# Minibinder variants against a MerR family regulator

The target was a MerR family transcriptional regulator from Actinomycetes.

Target sequence: MRIGELADRAGVSTRALRYYEEQLLLSPQRTSGGQRFYPEVAVDRVKLIQELYSAGLGSRLIAALLPAIDARSVGPELLDSLLQERARIETKTAQLQAASERLDVLIALALHPDTASCPPSLDPDRIGTRQDRTPAKGVGA

Starting binder sequence: MSPGELLKEFIREHGTENEMRQARIMLAGGDENSERVAMEFLEFLKRRHAEELAEASGTGPRRRHR

Predicted starting complex, target first:
Amino acid sequence: MRIGELADRAGVSTRALRYYEEQLLLSPQRTSGGQRFYPEVAVDRVKLIQELYSAGLGSRLIAALLPAIDARSVGPELLDSLLQERARIETKTAQLQAASERLDVLIALALHPDTASCPPSLDPDRIGTRQDRTPAKGVGA
Amino acid sequence: MSPGELLKEFIREHGTENEMRQARIMLAGGDENSERVAMEFLEFLKRRHAEELAEASGTGPRRRHR
């Protein structure tokens, strides 16, 4: 398929596809006339690249990862890089979860300023407390 | 401004909705890697934009080959 069809089917711009080529993440074939040509599997490849970016991986790590996925083989340096990346993602996830919990309390205060629980935003030392976040039941106006 | 905010600003002015979607995908990680990717993509888009402007205005007999 041509680059425009690939872009449409994968939900990206043609400039993004050319960026992927520059980063060595996508390798088009060439026709005898020198035109870019992409096999059907390129759609899945572009979607995989997007998933890896959305997970916060950089282009250099993605470029190393794609051939390793194809070969079903991960060398020790790549494995170490993946473990470091996962650790960084886990740290960020914990930070975002803590921020979301703080925001939930502020929302509860805004909804019920006279009857809300004591706001934890006035006490930043709520260490080690992981409150079970069940959906609010019987929240009435 | 962060590289991600600069990227979105540039796409808003010179790009397409598909490029904005791509920028949001690249920034979804919300960390320094995502900001580095955004900076690299912005630099790429700026180069392409400058080349497109040069081609549009430089329709003279020869374009640069270096």
């Amino acid at each position: 398929m041509r680059i425009g069809e690939l872009a449409d089917r994968a939900g990206v711009s043609t400039r993004a596809l050319r960026y992927y080529e520059e980063q060595l993440l996508l390798s088009p074939q060439r026709t005898s006339g020198g035109q870019r040509f992409y096999p059907e599997v390129a759609v899945d490849r572009v979607k995989l690249i997007q998933e890896l970016y959305s997970a916060g991986l950089g282009s250099r790590l993605i470029a190393a990862l794609l051939p390793a996925i194809d070969a079903r083989s991960v060398g020790p340096e790549l494995l170490d890089s993946l473990l470091q990346e996962r650790a960084r993602i886990e740290t960020k996830t914990a930070q975002l979860q803590a921020a979301s919990e703080r925001l939930d309390v502020l929302i509860a205060l805004a909804l019920h300023p006279d009857t809300a629980s004591c706001p934890p935003s006035l006490d930043p030392d709520r260490i080690g407390t992981r409150q079970d976040r069940t959906p609010a039941k019987g929240v009435g106006a | 401004m962060s590289p991600g905010e600069l990227l979105k600003e540039f796409i808003r002015e010179h790009g397409t909705e598909n490029e904005m979607r791509q920028a949001r995908i690249m920034l979804a990680g919300g960390d320094e890697n995502s900001e580095r990717v955004a900076m690299e993509f912005l630099e790429f888009l700026k180069r392409r934009h400058a080349e497109e402007l040069a081609e549009a205005s430089g329709t003279g007999p020869r374009r640069r080959h270096r």

All structures were computer models, and all effects on binding were predicted from those models rather than measured.

## Helix 2 and the adjoining loop

The first mutant carried N18R in binder helix 2, where the asparagine had rested against target V12 and S13. The mutation was predicted to impair binding, and the starting design was retained. No reliable bound arrangement emerged, so contacts could not explain why arginine fared poorly in this background.

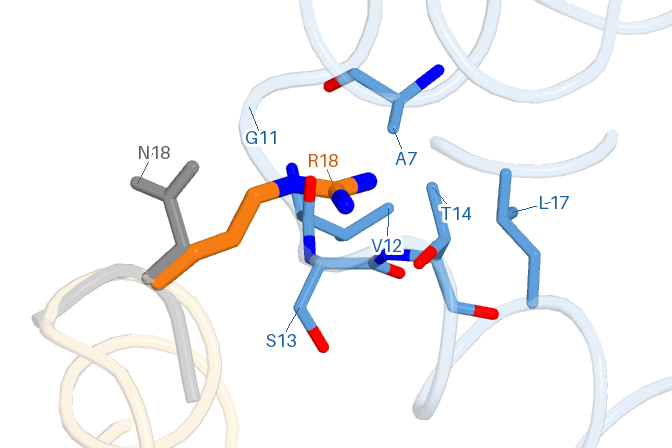
N18R overlaid on the earlier pose near target G11, V12 and S13, with the old side chain in gray, the new one in orange and target residues in blue. Throughout, dashed lines are the polar contacts of just the one model drawn; some don't hold up in repeat predictions, and the text doesn't count them.

G29V altered the binder loop between helices 2 and 3, where glycine had only grazed target S54, G56 and K92. It was predicted to improve binding and was carried forward. The valine packed against target A55 and G56, although binder D31 lost its salt bridge to target R88. A small hydrophobic side chain probably covered surface that glycine had left open.

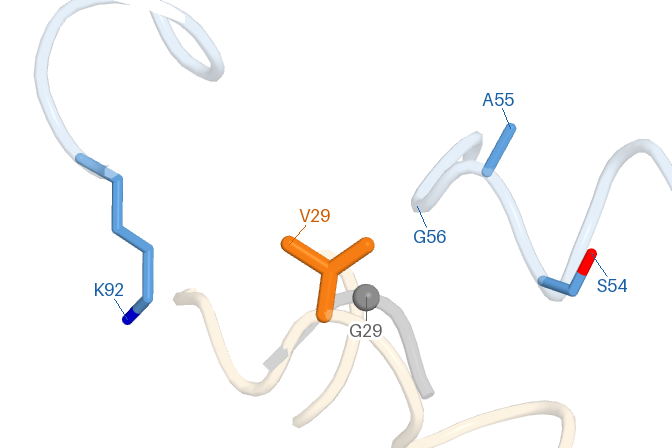
G29V beside target S54, A55, G56 and K92.

## Helices 2 and 3

R21P+L45M replaced a helix 2 arginine that had hydrogen-bonded to the backbone of target G11 and a helix 3 leucine that had lain against target R15. Together they were predicted to improve binding, and this mutant became the best design so far. Proline made no persistent target contact, while methionine stayed against R15. Binder N33 bonded to the backbone of target G56 but no longer to E85, binder V29 left target A55, and binder D31 moved clear of the like-charged E85. The flexible methionine may have fitted R15 better, but this pair alone could not apportion the credit.

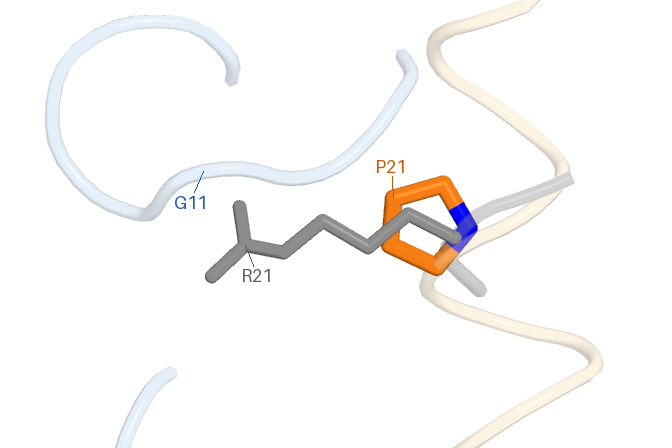
R21P beside target G11.

In I25E+E40W+F41Y+H65F, binder I25 had packed against target Q50, Y53 and S54, and binder F41 against target Y19. Binder E40 had only skimmed target Y19 and S59, as binder H65 had target R30 and R36. The combination was predicted to impair binding severely and was dropped. The mutant could not be placed with confidence. Burying a charge at position 25 or a hydroxyl at 41 may have been costly, although neither was tested alone.

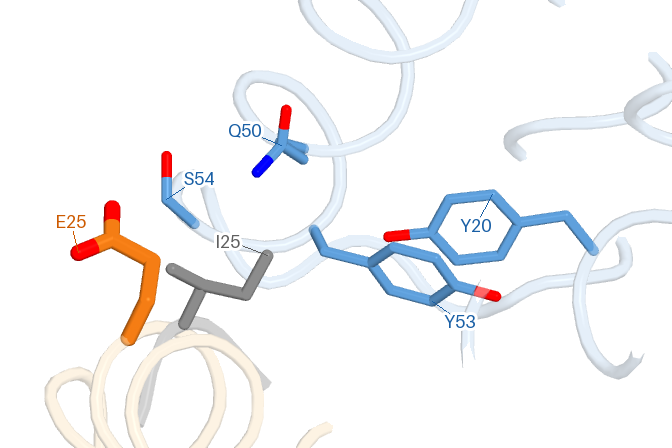
I25E overlaid on the earlier pose near target Y20, Q50, Y53 and S54.

N33Q lengthened an amide side chain in binder helix 3, at a residue that had hydrogen-bonded to the backbone of target G56. Predicted binding improved, and the mutation joined G29V, R21P and L45M in the best design so far. Glutamine kept the G56 bond, added one to target E85 and lay against target R88, suggesting that the extra methylene helped it span these sites. Elsewhere, binder H14 gained a backbone hydrogen bond to target R15, binder A28 loosened from target S54, and binder R48 came near the like-charged target R18.

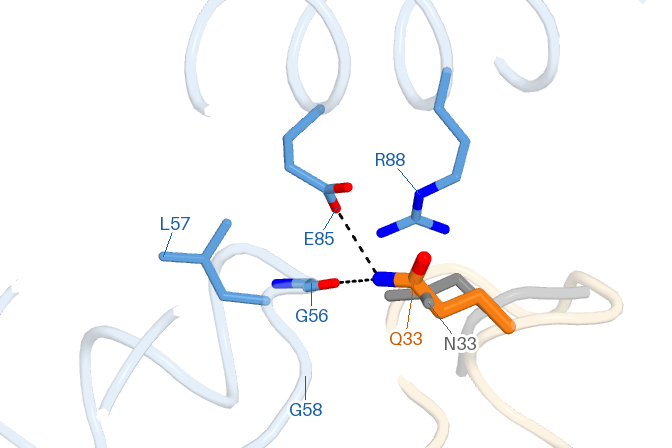
N33Q among target G56, L57, G58, E85 and R88.

## Around target G11, S13 and R15

N18R was tested again in this background, where the binder asparagine made only marginal contact with target S13. This time it was predicted to leave binding about the same, and it was not kept. The arginine formed a salt bridge with target D8 and packed against S13. The cost of ordering and desolvating a long charged side chain may have offset those contacts, and the contrast with its first test suggested a dependence on the rest of the binder.

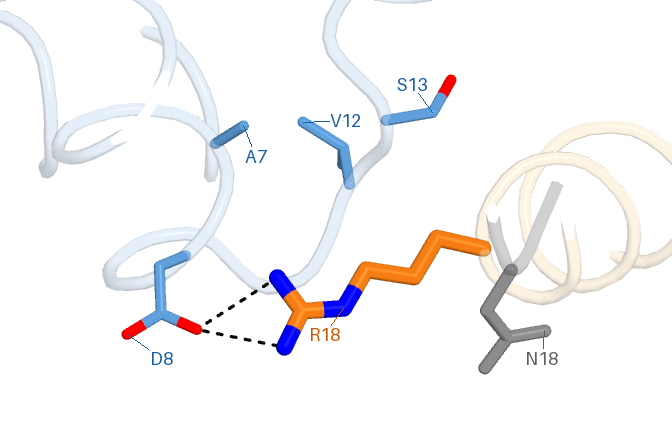
N18R near target A7, D8, V12 and S13.

P21R restored the original arginine in place of a binder proline that had no lasting contact with the target. Little change in binding was predicted, so proline stayed. The hydrogen bond to the target G11 backbone returned and binder F44 reached target R15, while binder Q22 lost contact with target A16. The G11 bond therefore appeared to bring little net benefit.

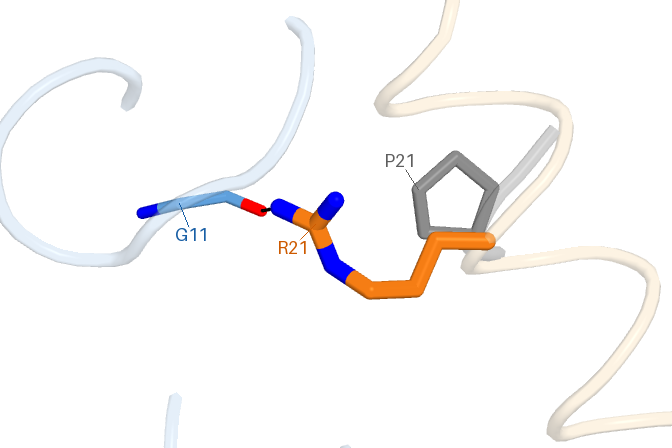
P21R beside target G11.

M45L put leucine back where the binder methionine had packed against target R15. The reversion was predicted to impair binding greatly, and methionine was retained. Modelling gave no dependable pose, although leucine had contacted R15 in the starting design. Taken with the neutral P21R result, this pointed to L45M as the useful half of the earlier pair, perhaps because an unbranched side chain adapted more easily to the aliphatic stem of R15.

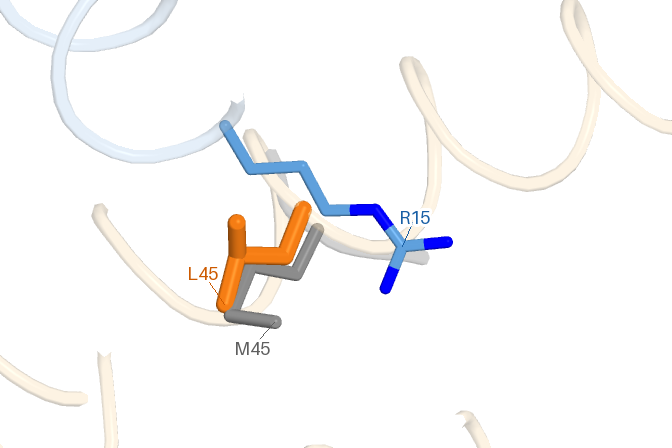
M45L overlaid on the earlier pose beside target R15.

E19D shortened a binder glutamate that had packed against target S13 and R15, with a hydrogen bond to the former and a salt bridge to the latter. Predicted binding was essentially unchanged, and the mutation was set aside. Aspartate kept both polar interactions without the packing. Binder N18 gained a backbone-to-backbone bond with S13 as binder H14 lost its bond to R15. The acidic group seemed to matter more than its reach.

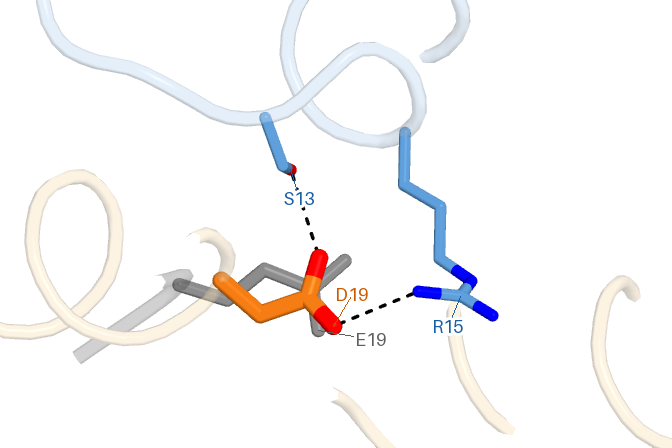
E19D beside target S13 and R15.

E52D made the same substitution in binder helix 3, at another glutamate paired with target R15. It was predicted to have no appreciable effect on binding and was not adopted. The salt bridge persisted, presumably because the flexible arginine could meet either acid.

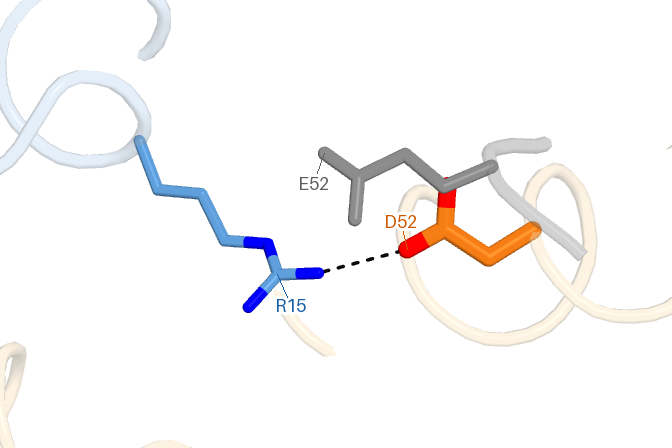
E52D beside target R15.

## The surface from target S13 to Y20

F41V removed a binder aromatic ring that had sat against target A16 and Y19. A large impairment of binding was predicted, so phenylalanine remained. The model settled on no trustworthy placement. Valine was probably too short to fill the space beside the tyrosine, and its β-branched shape is also less favorable in a helix.

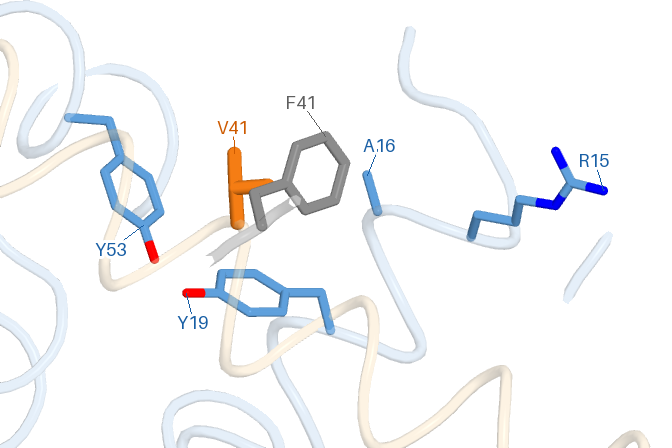
F41V overlaid on the earlier pose near target R15, A16, Y19 and Y53.

N18R+M45L changed both the binder asparagine that had brushed target S13 and the methionine that had lain against target R15. The pair was predicted to impair binding sharply and was rejected. Binder R18 now lay loosely by target L83 and A87, suggesting a displaced binder, and L45 had no stable partner. The contacts of binder H14, Q22 and G30 with target R15, A16 and K92, respectively, disappeared. The single mutants in this background implicated M45L as the likelier cause.

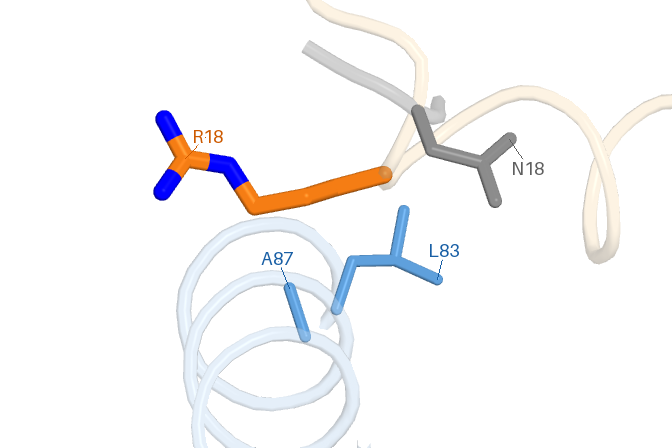
N18R near target L83 and A87, with the old binder overlaid on the new pose.

In Q22S+S57A, binder Q22 had packed against target A16 and Y20 and hydrogen-bonded to Y20, whereas binder S57 had made no consistent contact. This mutant was predicted to impair binding markedly and was discarded. S22 only grazed target V12, S13 and A16, and A57 remained unengaged. Binder A28 and V29 gained packing against target S54 and A55, but binder G30 lost its backbone bond to target K92. Failure to reach Y20 was the most plausible cause, though an effect of S57A could not be excluded.

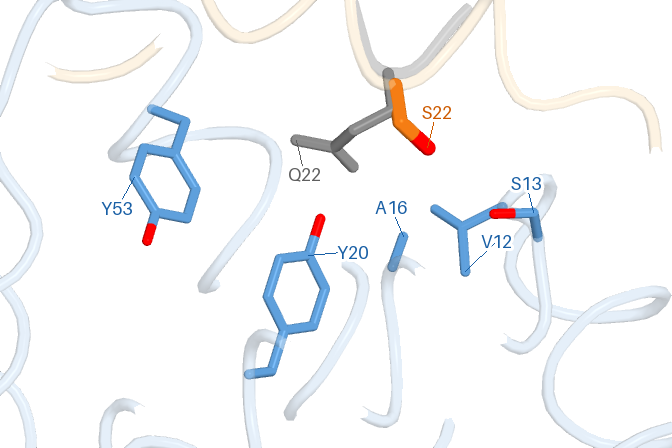
Q22S among target V12, S13, A16, Y20 and Y53.

E17D shortened a glutamate in binder helix 2 that had no sustained contact with the target. It was predicted to impair binding strongly and was not retained. No credible pose was obtained, and the contacts offered no explanation. The lower helix propensity of aspartate might have mattered here, although it was tolerated at binder positions 19 and 52.

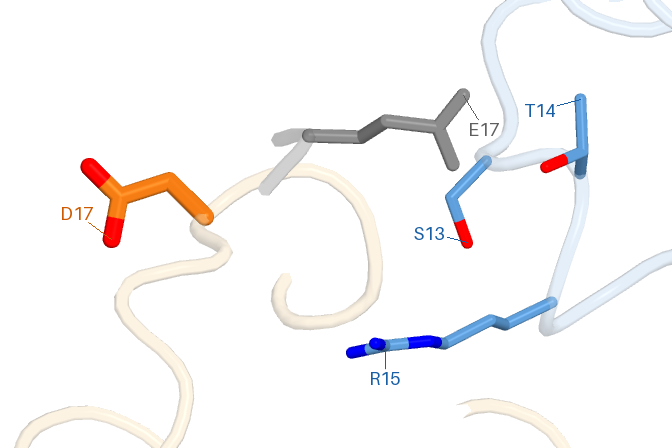
E17D overlaid on the earlier pose near target S13, T14 and R15.

## Across both helices and the loop

I25Y+A28Q+F44K+R48D spanned two patches. Binder I25 had contacted target Q50, Y53 and S54, with binder A28 just reaching S54. Binder F44 had covered target R18, Y19 and E22, and binder R48 had stood close to the positive charge of target R18. The set was predicted to impair binding substantially, and none of it was kept. Its bound position was uncertain. Crowding at position 25 or loss of the ring at 44 could have been responsible, but the effects were not separable.

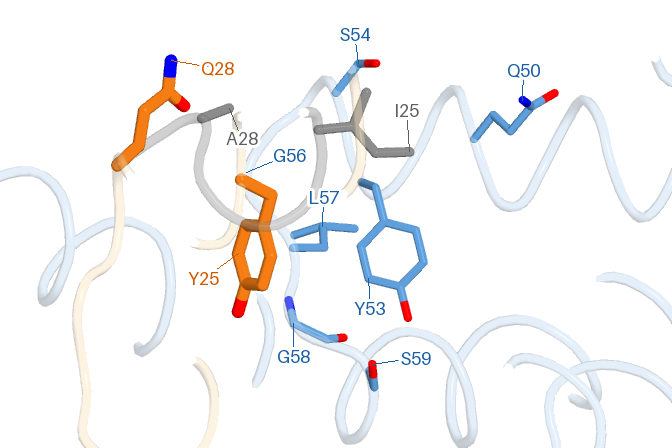
I25Y and A28Q near target Q50, Y53, S54 and G56.

In N18R+P21R+V37I+R48D, binder N18 had lightly touched target S13, binder P21 had lacked a regular partner, binder V37 had packed against target Y53, and binder R48 had faced target R18. These mutations were predicted to improve binding, and all were carried forward. Binder D48 formed salt bridges with target R15 and R18, and binder I37 reached target G58 as well as Y53. Binder R18 paired with target D8, lay along G11, V12 and S13, and bonded to the V12 backbone, while binder R21 scarcely met G11. Binder D31 and F44 gained packing against target R88 and R15, respectively, and binder Q22 left target A16. Turning repulsion into attraction at position 48 was a plausible contributor, but no single mutation could be credited.

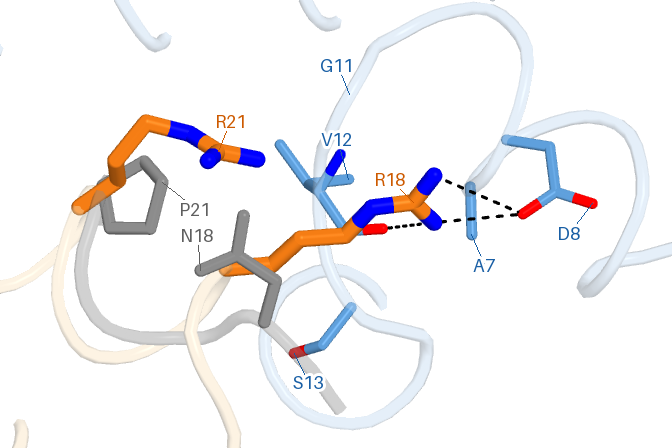
N18R and P21R near target A7, D8, G11, V12 and S13.

A28L enlarged a binder loop residue at the fringe of target S54. Binding was predicted to stay about level, and alanine was kept. Leucine made the same glancing contact, so its added bulk apparently found no surface to cover.

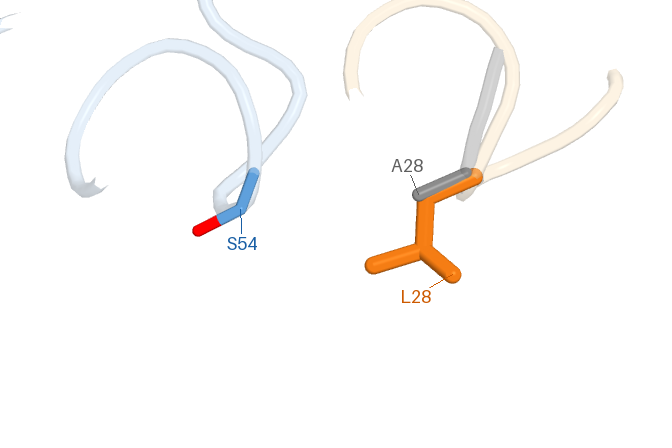
A28L beside target S54.

## The whole interface

The best design overall was N18R+G29V+N33Q+V37I+L45M+R48D relative to the start, with position 21 back at arginine. It was predicted to bind far better than the starting design, and its interface was modelled with confidence.

Final binder sequence: MSPGELLKEFIREHGTEREMRQARIMLAVGDEQSERIAMEFLEFMKRDHAEELAEASGTGPRRRHR

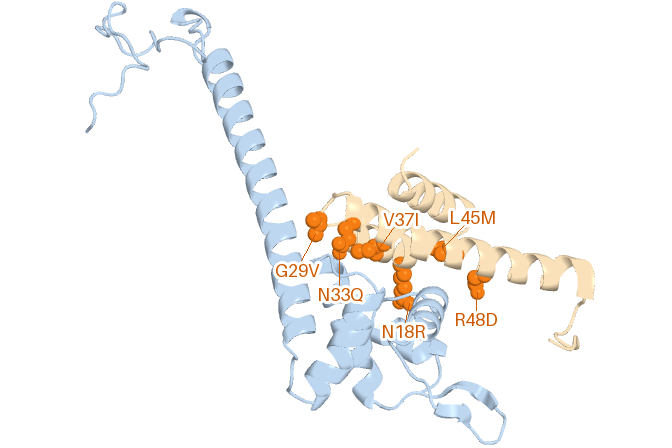
The final complex, with the target in pale blue, the binder in pale orange and side chains that differ from the start as orange spheres.

The predictions favored a hydrophobic center, with binder I25, M26, I37, F41 and F44 covering the surface around target Y19 and Y53, and methionine at binder position 45 against target R15. Around it they favored complementary charges: acids at binder positions 19, 48 and 52 for the patch formed by target R15 and R18, and binder R47 for target E22. Either acid served at 19 and 52, while arginine at binder position 18, facing target D8, accompanied a gain only in combination. Glutamines suited binder position 22, reaching target Y20, and position 33, linking target G56 and E85. In the binder loop, valine was preferred to glycine at 29 and finally lay against target I89 and K92.

The predictions argued against leucine at binder position 45, valine at 41 and aspartate at 17. Less directly, because the evidence came from combined mutations, they disfavored shortening binder Q22, placing a charged or bulky residue at 25, and exchanging F44 for lysine.